Shaping a nanobody against a Sodalis ANR family regulator

A helical face that mixes leucine, isoleucine and methionine with charged side chains poses a double problem: a binder has to cover the greasy surface while leaving each charge either a partner or access to water. Such a face was the site here, on an ANR family transcriptional regulator from Sodalis.

Target sequence, possibly one domain of the protein: MKNMKYFIEALLAKTLERNREFAEAAVQWGKAAKQAKSPHNMGWALTRKDYCKSCLRNGWMQRN

Starting nanobody (VHH): QVQLVESGGGLVQAGGSLRLSCAASGRTFGILVMGWYRQAPGKQRELVAAILSGGTTLYGDFVKGRFTISRGNAKNTVYLQMNSLSVEDTAVYYCAARQVILRLGRYSPPAIKTYWGQGTQVTVSS

Co-folded model of the target and the binder:
């Protein structure tokens, strides 16, 4: 079974992250992880979620 | 706010073809995914096909090369070409879109929106 749901949610998360919307990106990466069927995709999504949370803690820019 | 309007459904004999259309209107900036879901009576709604903003297409396993999703010249219209139809394809087909809204200033937070069309009936007779 192709994991279309994961790819769609990951695209949305990646778009938020690339635009420095880190709080919303972290939430969306969490949603992508929930759709993942493979350990590789789940691990990637959780890693990106953690990266986005780190950006928030370090005060890295949310666009104004 | 985005409105999705489907068209192209109807009755067709098994082995036949139909082309579904979906036009998005309203505030369409930030739509990253458009696609088609279907729901037959007594079944859960399932993803048929999607096209991503970069052009990547995705298909459900049951499609098996019979359907093709494409984007129109205006980019706010998507098509589903459905060939080699069988009775098992009988369902209501729904257009869907996923939109990313980015922050506009301090008090306009980002969001992800999902929109659904009203659905169009496809009936395949034997």
């Amino acid at each position: 079974m192709k994991n279309m749901k994961y790819f769609i949610e990951a695209l949305l998360a990646k778009t938020l992250e690339r635009n420095r919307e880190f709080a919303e990106a972290a939430v969306q990466w969490g949603k992508a992880a929930k759709q993942a069927k493979s350990p590789h995709n789940m691990g990637w999504a959780l890693t990106r979620k953690d990266y986005c949370k780190s950006c928030l803690r370090n005060g890295w820019m949310q666009r104004n | 706010q985005v409105q999705l309007v489907e068209s192209g459904g109807g009755l067709v004999q098994a082995g036949g073809s139909l082309r579904l259309s979906c036009a998005a209107s309203g505030r369409t900036f930030g739509i990253l995914v458009m696609g088609w879901y279907r729901q037959a009576p007594g079944k859960q709604r399932e993803l048929v096909a999607a096209i991503l903003s970069g052009g990547t297409t995705l298909y459900g396993d049951f499609v098996k090369g019979r359907f093709t999703i494409s984007r129109g010249n205006a980019k706010n219209t998507v098509y589903l070409q459905m060939n080699s139809l069988s009775v098992e394809d009988t369902a209501v087909y729904y257009c869907a879109a996923r939109q990313v809204i980015l922050r506009l200033g301090r008090y306009s937070p980002p969001a992800i929106k999902t929109y659904w069309g009203q659905g169009t009936q496809v009936t395949v007779s034997s």

Every structure and effect described here came from computational prediction, not measurement. Numbering is sequential along each chain and follows no antibody scheme.

Initially, the nanobody's L32 and V33 (CDR1), L47 (framework), and L52 and L58 (CDR2) covered target M4, I8, L11, L12 and T15. CDR3 reached from target E9 to Q28. Each design was built on and compared with the best so far, called the parent sequence.

1. A50F and L52I, both in CDR2, made predicted binding much weaker. A50 had grazed target I8 and L52 had rested on target L11, but the new design had no reliable pose. The large ring may have lacked room, although the two substitutions were not separated.

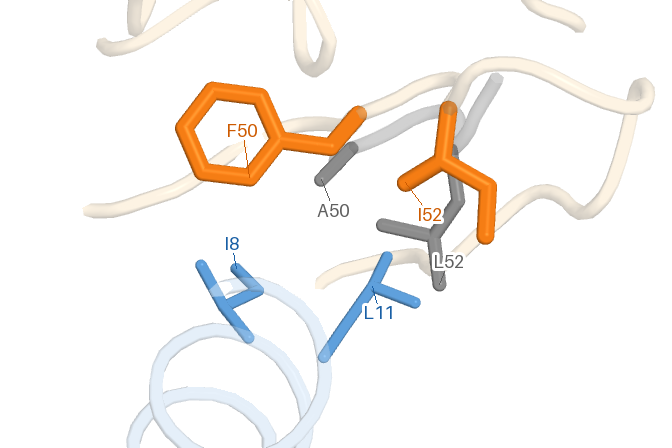
A50F and L52I, with old side chains in gray, new ones in orange, and target I8 and L11 in blue. Only one of the repeated predictions is pictured each time, with dashes for its possible hydrogen bonds; the text goes by what most predictions agree on, which may be fewer bonds.

2. With L52F alone, predicted binding was also much weaker. Leucine had lain against target L11, whereas phenylalanine gave no convincing complex. Both are hydrophobic, so the difficulty probably lay in fitting a broad, rigid ring into these surroundings.

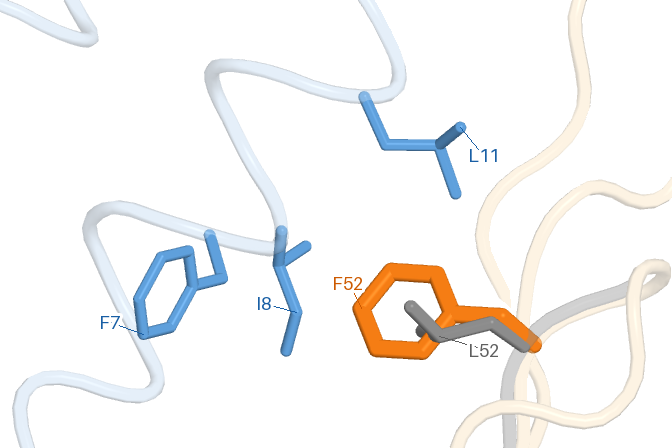
L52F laid onto the earlier pose, beside target F7, I8 and L11.

3. P110A, in CDR3, gave much stronger predicted binding and entered the parent sequence. Proline had touched target E21 and E24, and alanine kept only E21. The nanobody's V100 gained target T15, while its R103 lost a salt bridge to E21. These contacts hardly explained the gain; releasing proline's backbone constraint may have let the loop settle better.

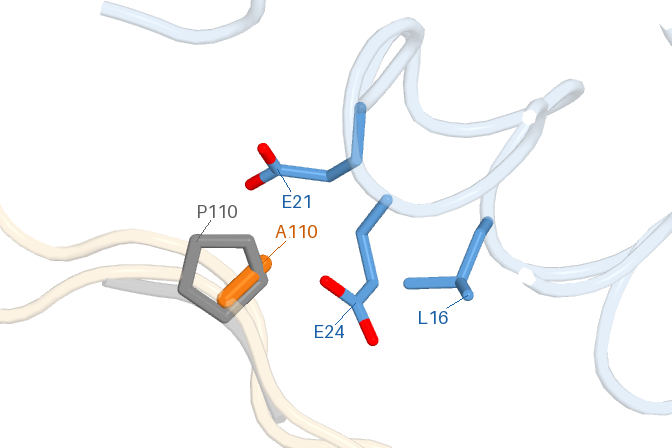
P110A beside target L16, E21 and E24.

4. On this new parent sequence, L52F again left predicted binding far weaker. Leucine had been touching target F7 and L11, and the aromatic version could not be placed reliably. The change in CDR3 had apparently done nothing to accommodate the ring.

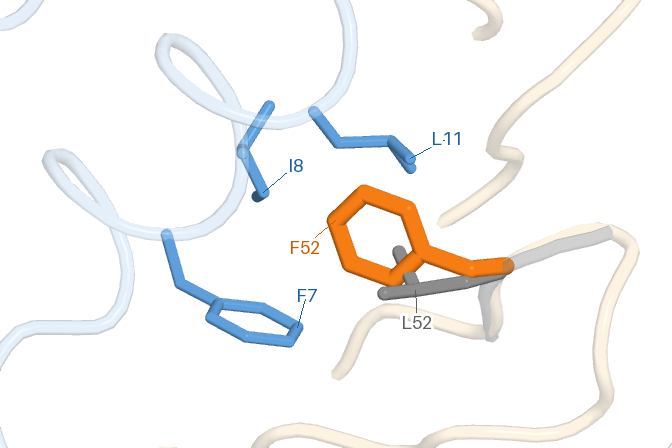
L52F superimposed on the earlier pose, with target F7, I8 and L11.

5. I112V, in CDR3, strengthened predicted binding and was carried forward. Isoleucine had reached target L12, L16 and Q28; valine, a carbon shorter, retained only Q28. The nanobody's V100 also lost target T15. Lost contacts did not account for an improvement, though the smaller side chain may have eased crowding.

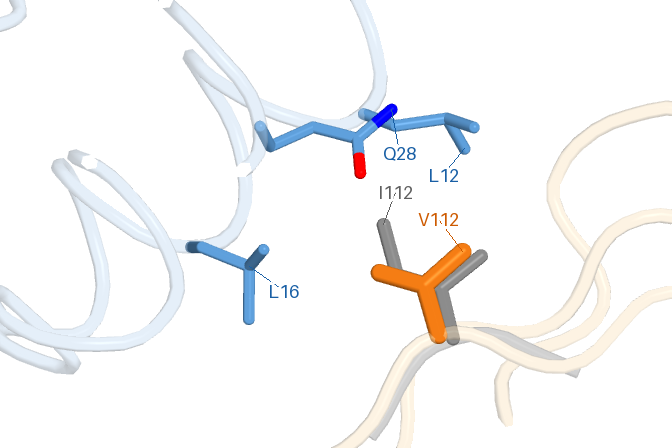
I112V beside target L12, L16 and Q28.

6. G105S, also in CDR3, left predicted binding essentially unchanged and was not kept. Glycine had only brushed target N64, and serine's hydroxyl found no lasting partner on the target.

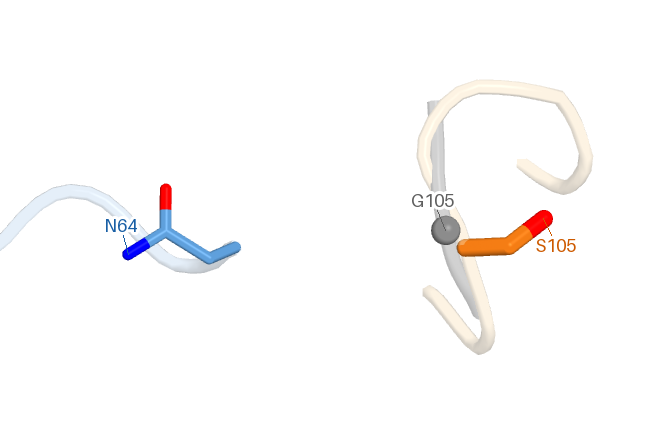
G105S near target N64.

7. After V100I in CDR3, predicted binding stayed about level, so valine remained. The side chain's contacts shifted from target L12 and L16 to T15 and L16, and the nanobody's L102 picked up target E21. Isoleucine, branched next to the backbone like valine, seemed to offer an even trade.

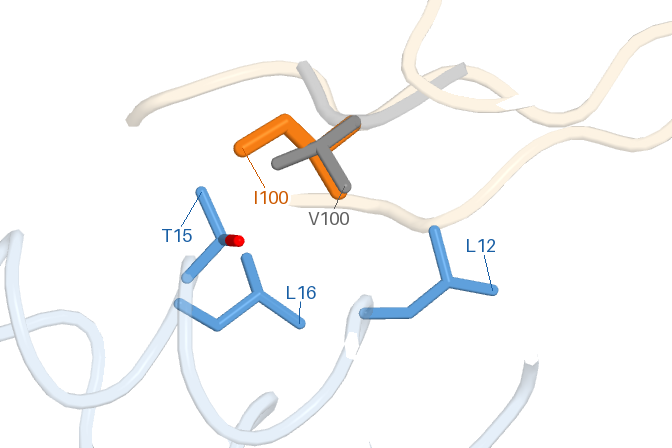
V100I with target L12, T15 and L16.

8. G55S, in CDR2, made no appreciable difference to predicted binding and was dropped. Neither glycine nor serine engaged the target consistently, which suggested a position outside the interface.

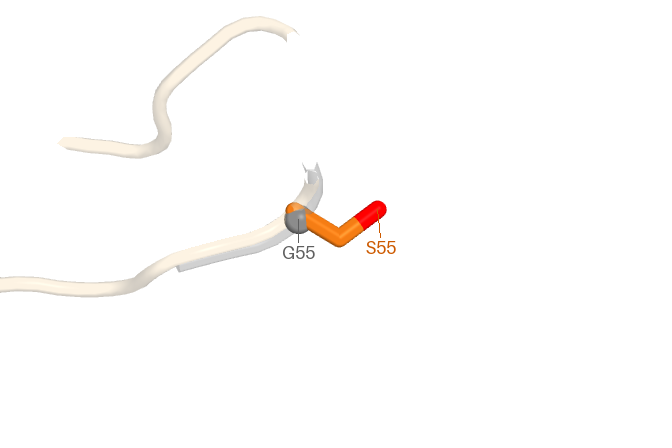
G55S, with no target residue close enough to draw.

9. L52F, now alongside the nanobody's A110 and V112, once more weakened predicted binding greatly. This time the ring was placed against target F7, I8 and L11, where leucine had met only L11. Touching more of the target was evidently not enough, perhaps because the fit was strained.

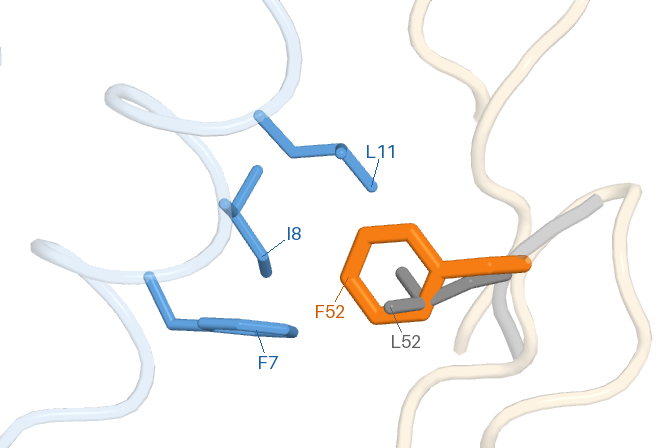
L52F beside target F7, I8 and L11.

10. L52H likewise produced far weaker predicted binding. Leucine's contact with target L11 gave way to an uncertain pose. Histidine brought both a rigid ring and polar nitrogens, which are costly to bury without hydrogen bonds, and either could have hurt on this greasy patch.

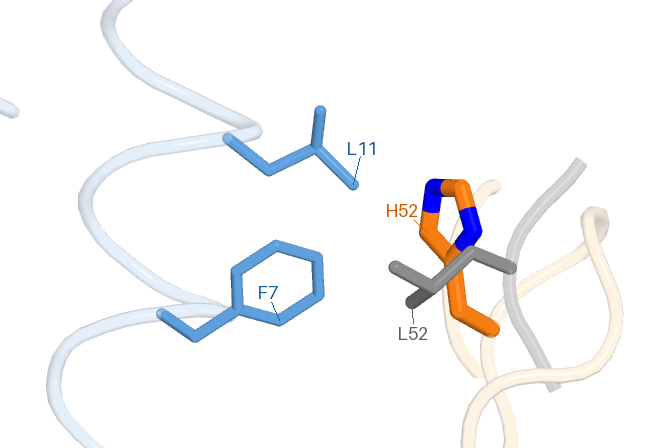
L52H near target F7 and L11.

11. With A110K in CDR3, predicted binding became much weaker. Alanine had sat against target E21, but lysine held no steady contact despite its complementary charge. The nanobody's V100 also lost target L12, and its L102 lost target R63. A long side chain here probably disturbed the loop.

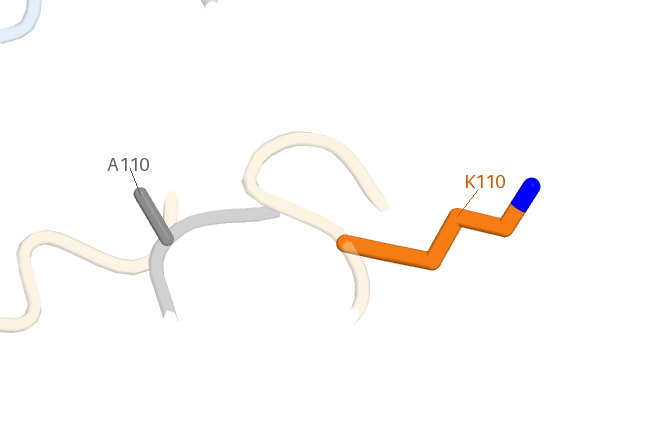
A110K, with the old binder laid onto the new pose and no target residue near enough to draw.

12. R98S, in CDR3, weakened predicted binding. Arginine had formed a salt bridge with target E9 while leaning on target L12. Serine kept the L12 contact but was short and uncharged, making the lost charge pair the likely cause.

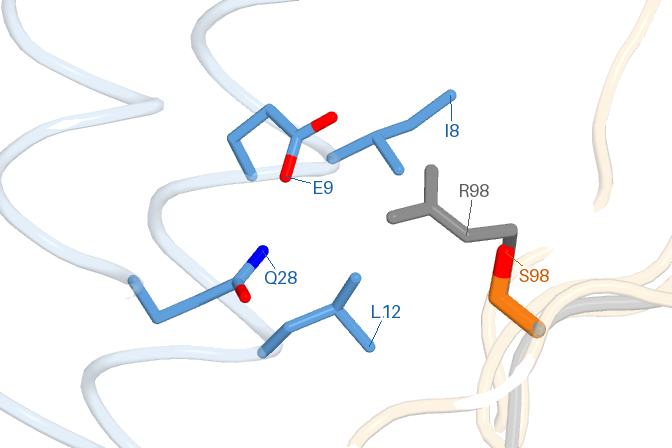
R98S with target I8, E9, L12 and Q28.

13. Predicted binding was far weaker with V100F. Valine had nestled against target L12 and L16, and with phenylalanine no dependable pose emerged. The ring probably exceeded the space that had tolerated isoleucine.

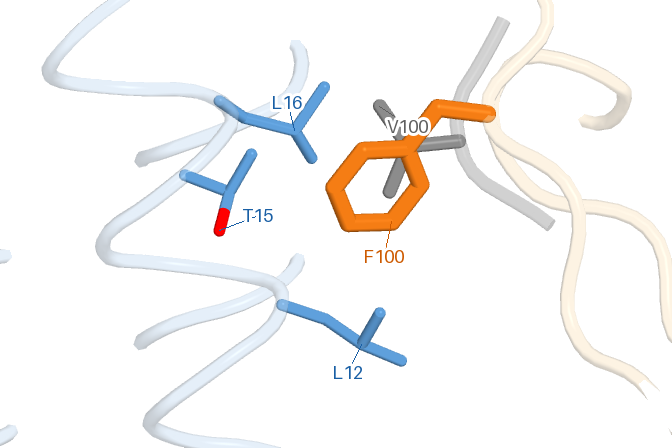
V100F beside target L12, T15 and L16.

14. L52F and L58G together, both in CDR2, gave stronger predicted binding, and both joined the parent sequence. F52 extended from leucine's contact with target L11 to M1, F7 and I8 as well. L58 had covered target M4 and I8, whereas G58 merely skimmed M1 and M4. Elsewhere, the nanobody's L47 gained target K5, its T56 gained target M1, and its L102 lost target R63. Since L52F alone had done poorly on the same parent sequence, removing the leucine at 58 plausibly made room for the ring. L58G was never tested alone, so its own contribution remained unknown.

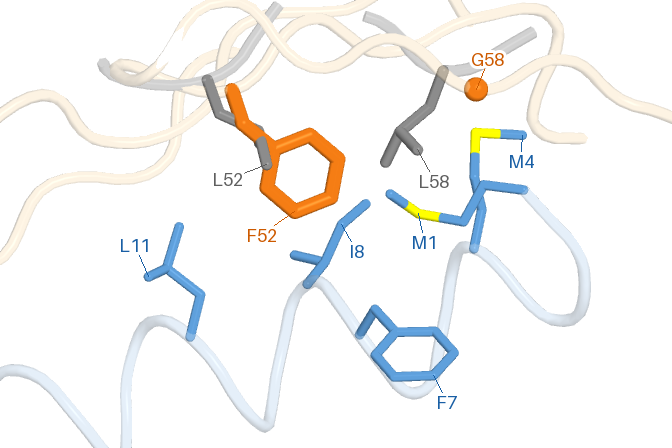
L52F and L58G with target M1, M4, F7, I8 and L11.

15. V100M made predicted binding much weaker. Methionine exchanged target L12 for T15 and kept L16; the nanobody's L102 gained target E21, while its T56 lost target M1. Isoleucine had made a similar exchange harmlessly on an earlier parent sequence, so methionine's longer, unbranched shape may have mattered more than its partners.

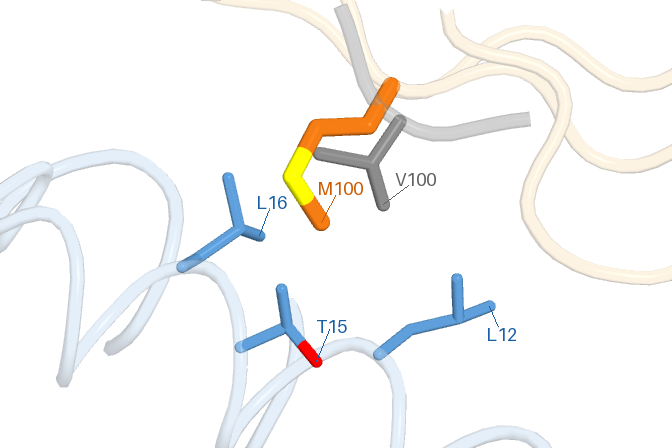
V100M beside target L12, T15 and L16.

16. Combining A50W in CDR2 with R103D in CDR3 left predicted binding far weaker, with no trustworthy pose. A50 had lightly touched target M4 and I8. R103 had lain against target E21, with a backbone hydrogen bond and, in this parent sequence, a salt bridge again. Tryptophan's bulk, repulsion between aspartate and E21, or both could have been responsible.

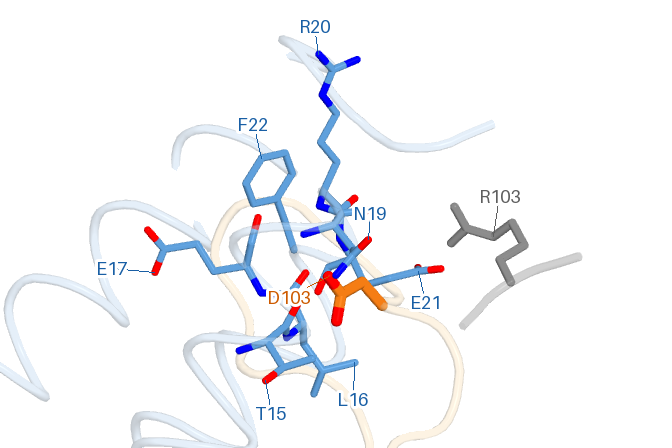
R103D laid onto the earlier pose, among target residues including E17, N19, R20 and E21.

17. G58R in CDR2 with V100Y in CDR3 also gave much weaker predicted binding. Glycine had skirted target M1 and M4, and valine had met target L12 and L16; the new complex was too uncertain to assign contacts. Both substitutions added considerable bulk, and either might have crowded the interface.

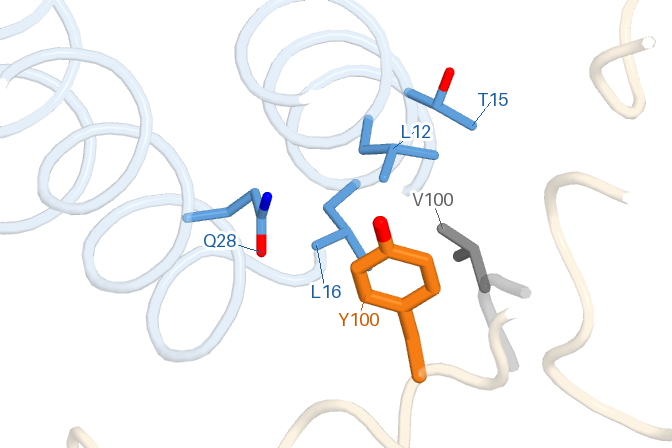
V100Y with target L12, T15, L16 and Q28.

18. Predicted binding was weaker with G58P in CDR2 plus R98H in CDR3. Proline sat more closely on target M1 and M4 than glycine had, and histidine touched target I8 and L12 but lacked arginine's salt bridge to E9. The nanobody's L47 lost target K5, and its F52 and T56 lost target M1. The missing bridge echoed R98S, though a disturbed CDR2 may have contributed.

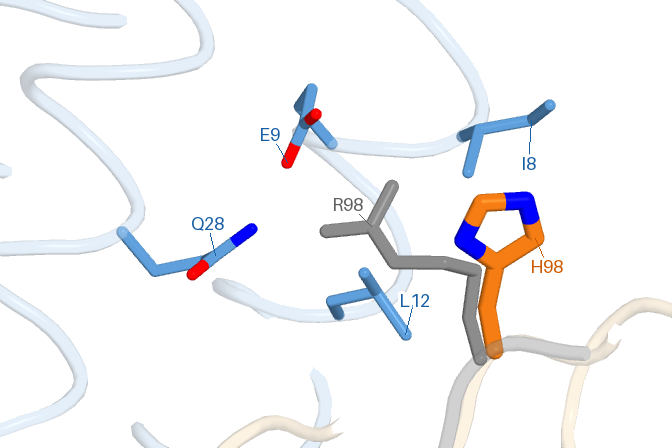
R98H beside target I8, E9, L12 and Q28.

19. Y59M, in CDR2, left predicted binding about the same and was not adopted. Tyrosine and methionine both made only glancing contact with target M1 and M4, as expected of a position on the rim.

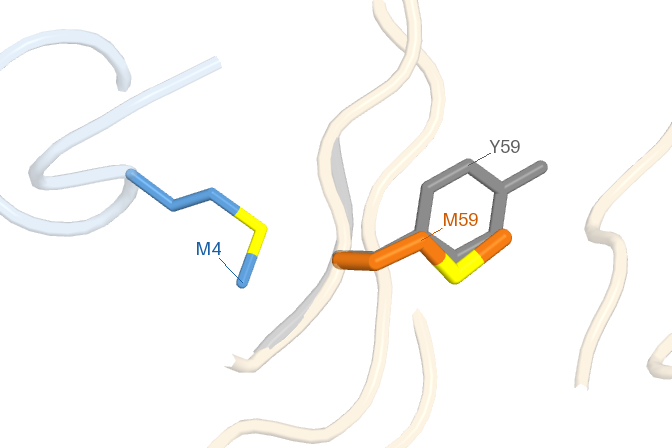
Y59M near target M4.

The best overall was design 14, which carried L52F, L58G, P110A and I112V. Its interface was confidently modelled, and its predicted binding was much stronger than that of the starting nanobody.

Its sequence: QVQLVESGGGLVQAGGSLRLSCAASGRTFGILVMGWYRQAPGKQRELVAAIFSGGTTGYGDFVKGRFTISRGNAKNTVYLQMNSLSVEDTAVYYCAARQVILRLGRYSPAAVKTYWGQGTQVTVSS

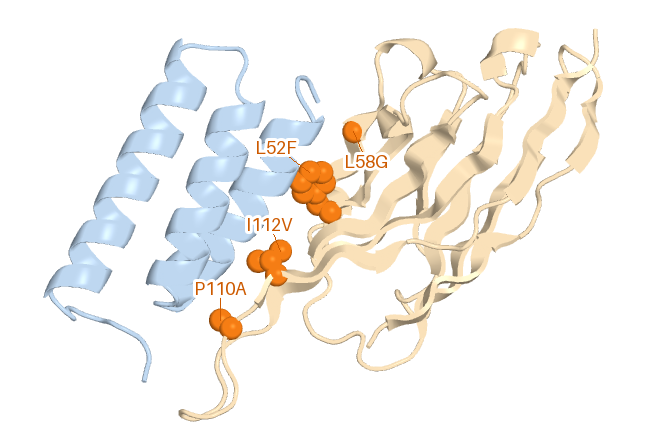
The whole final complex, with the target in pale blue, the nanobody in pale orange, and side chains that differ from the start as orange spheres.

The predictions favored a closely fitted hydrophobic surface flanked by charge pairs. The nanobody's L32, V33, L47, F52 and V100 covered the target helix from M4 to L16, with its T56 on target M1 and its L102 on target N19. Arginines at 98 and 103 paired with target E9 and E21, respectively, the evidence being cleaner for R98. In CDR3, compact residues were preferred: alanine at 110, valine at 112, and valine or isoleucine at 100. In CDR2, phenylalanine at 52 was favored only alongside glycine at 58.

The substitutions tried at nanobody positions 55, 59 and 105 mattered little. The predictions argued against a ring at 52 while L58 remained, long or aromatic side chains at 100, lysine at 110, and giving up the bridge to target E9. Aromatics at 50, arginine or proline at 58, and aspartate at 103 were also suspect, although each was tested only with a second substitution.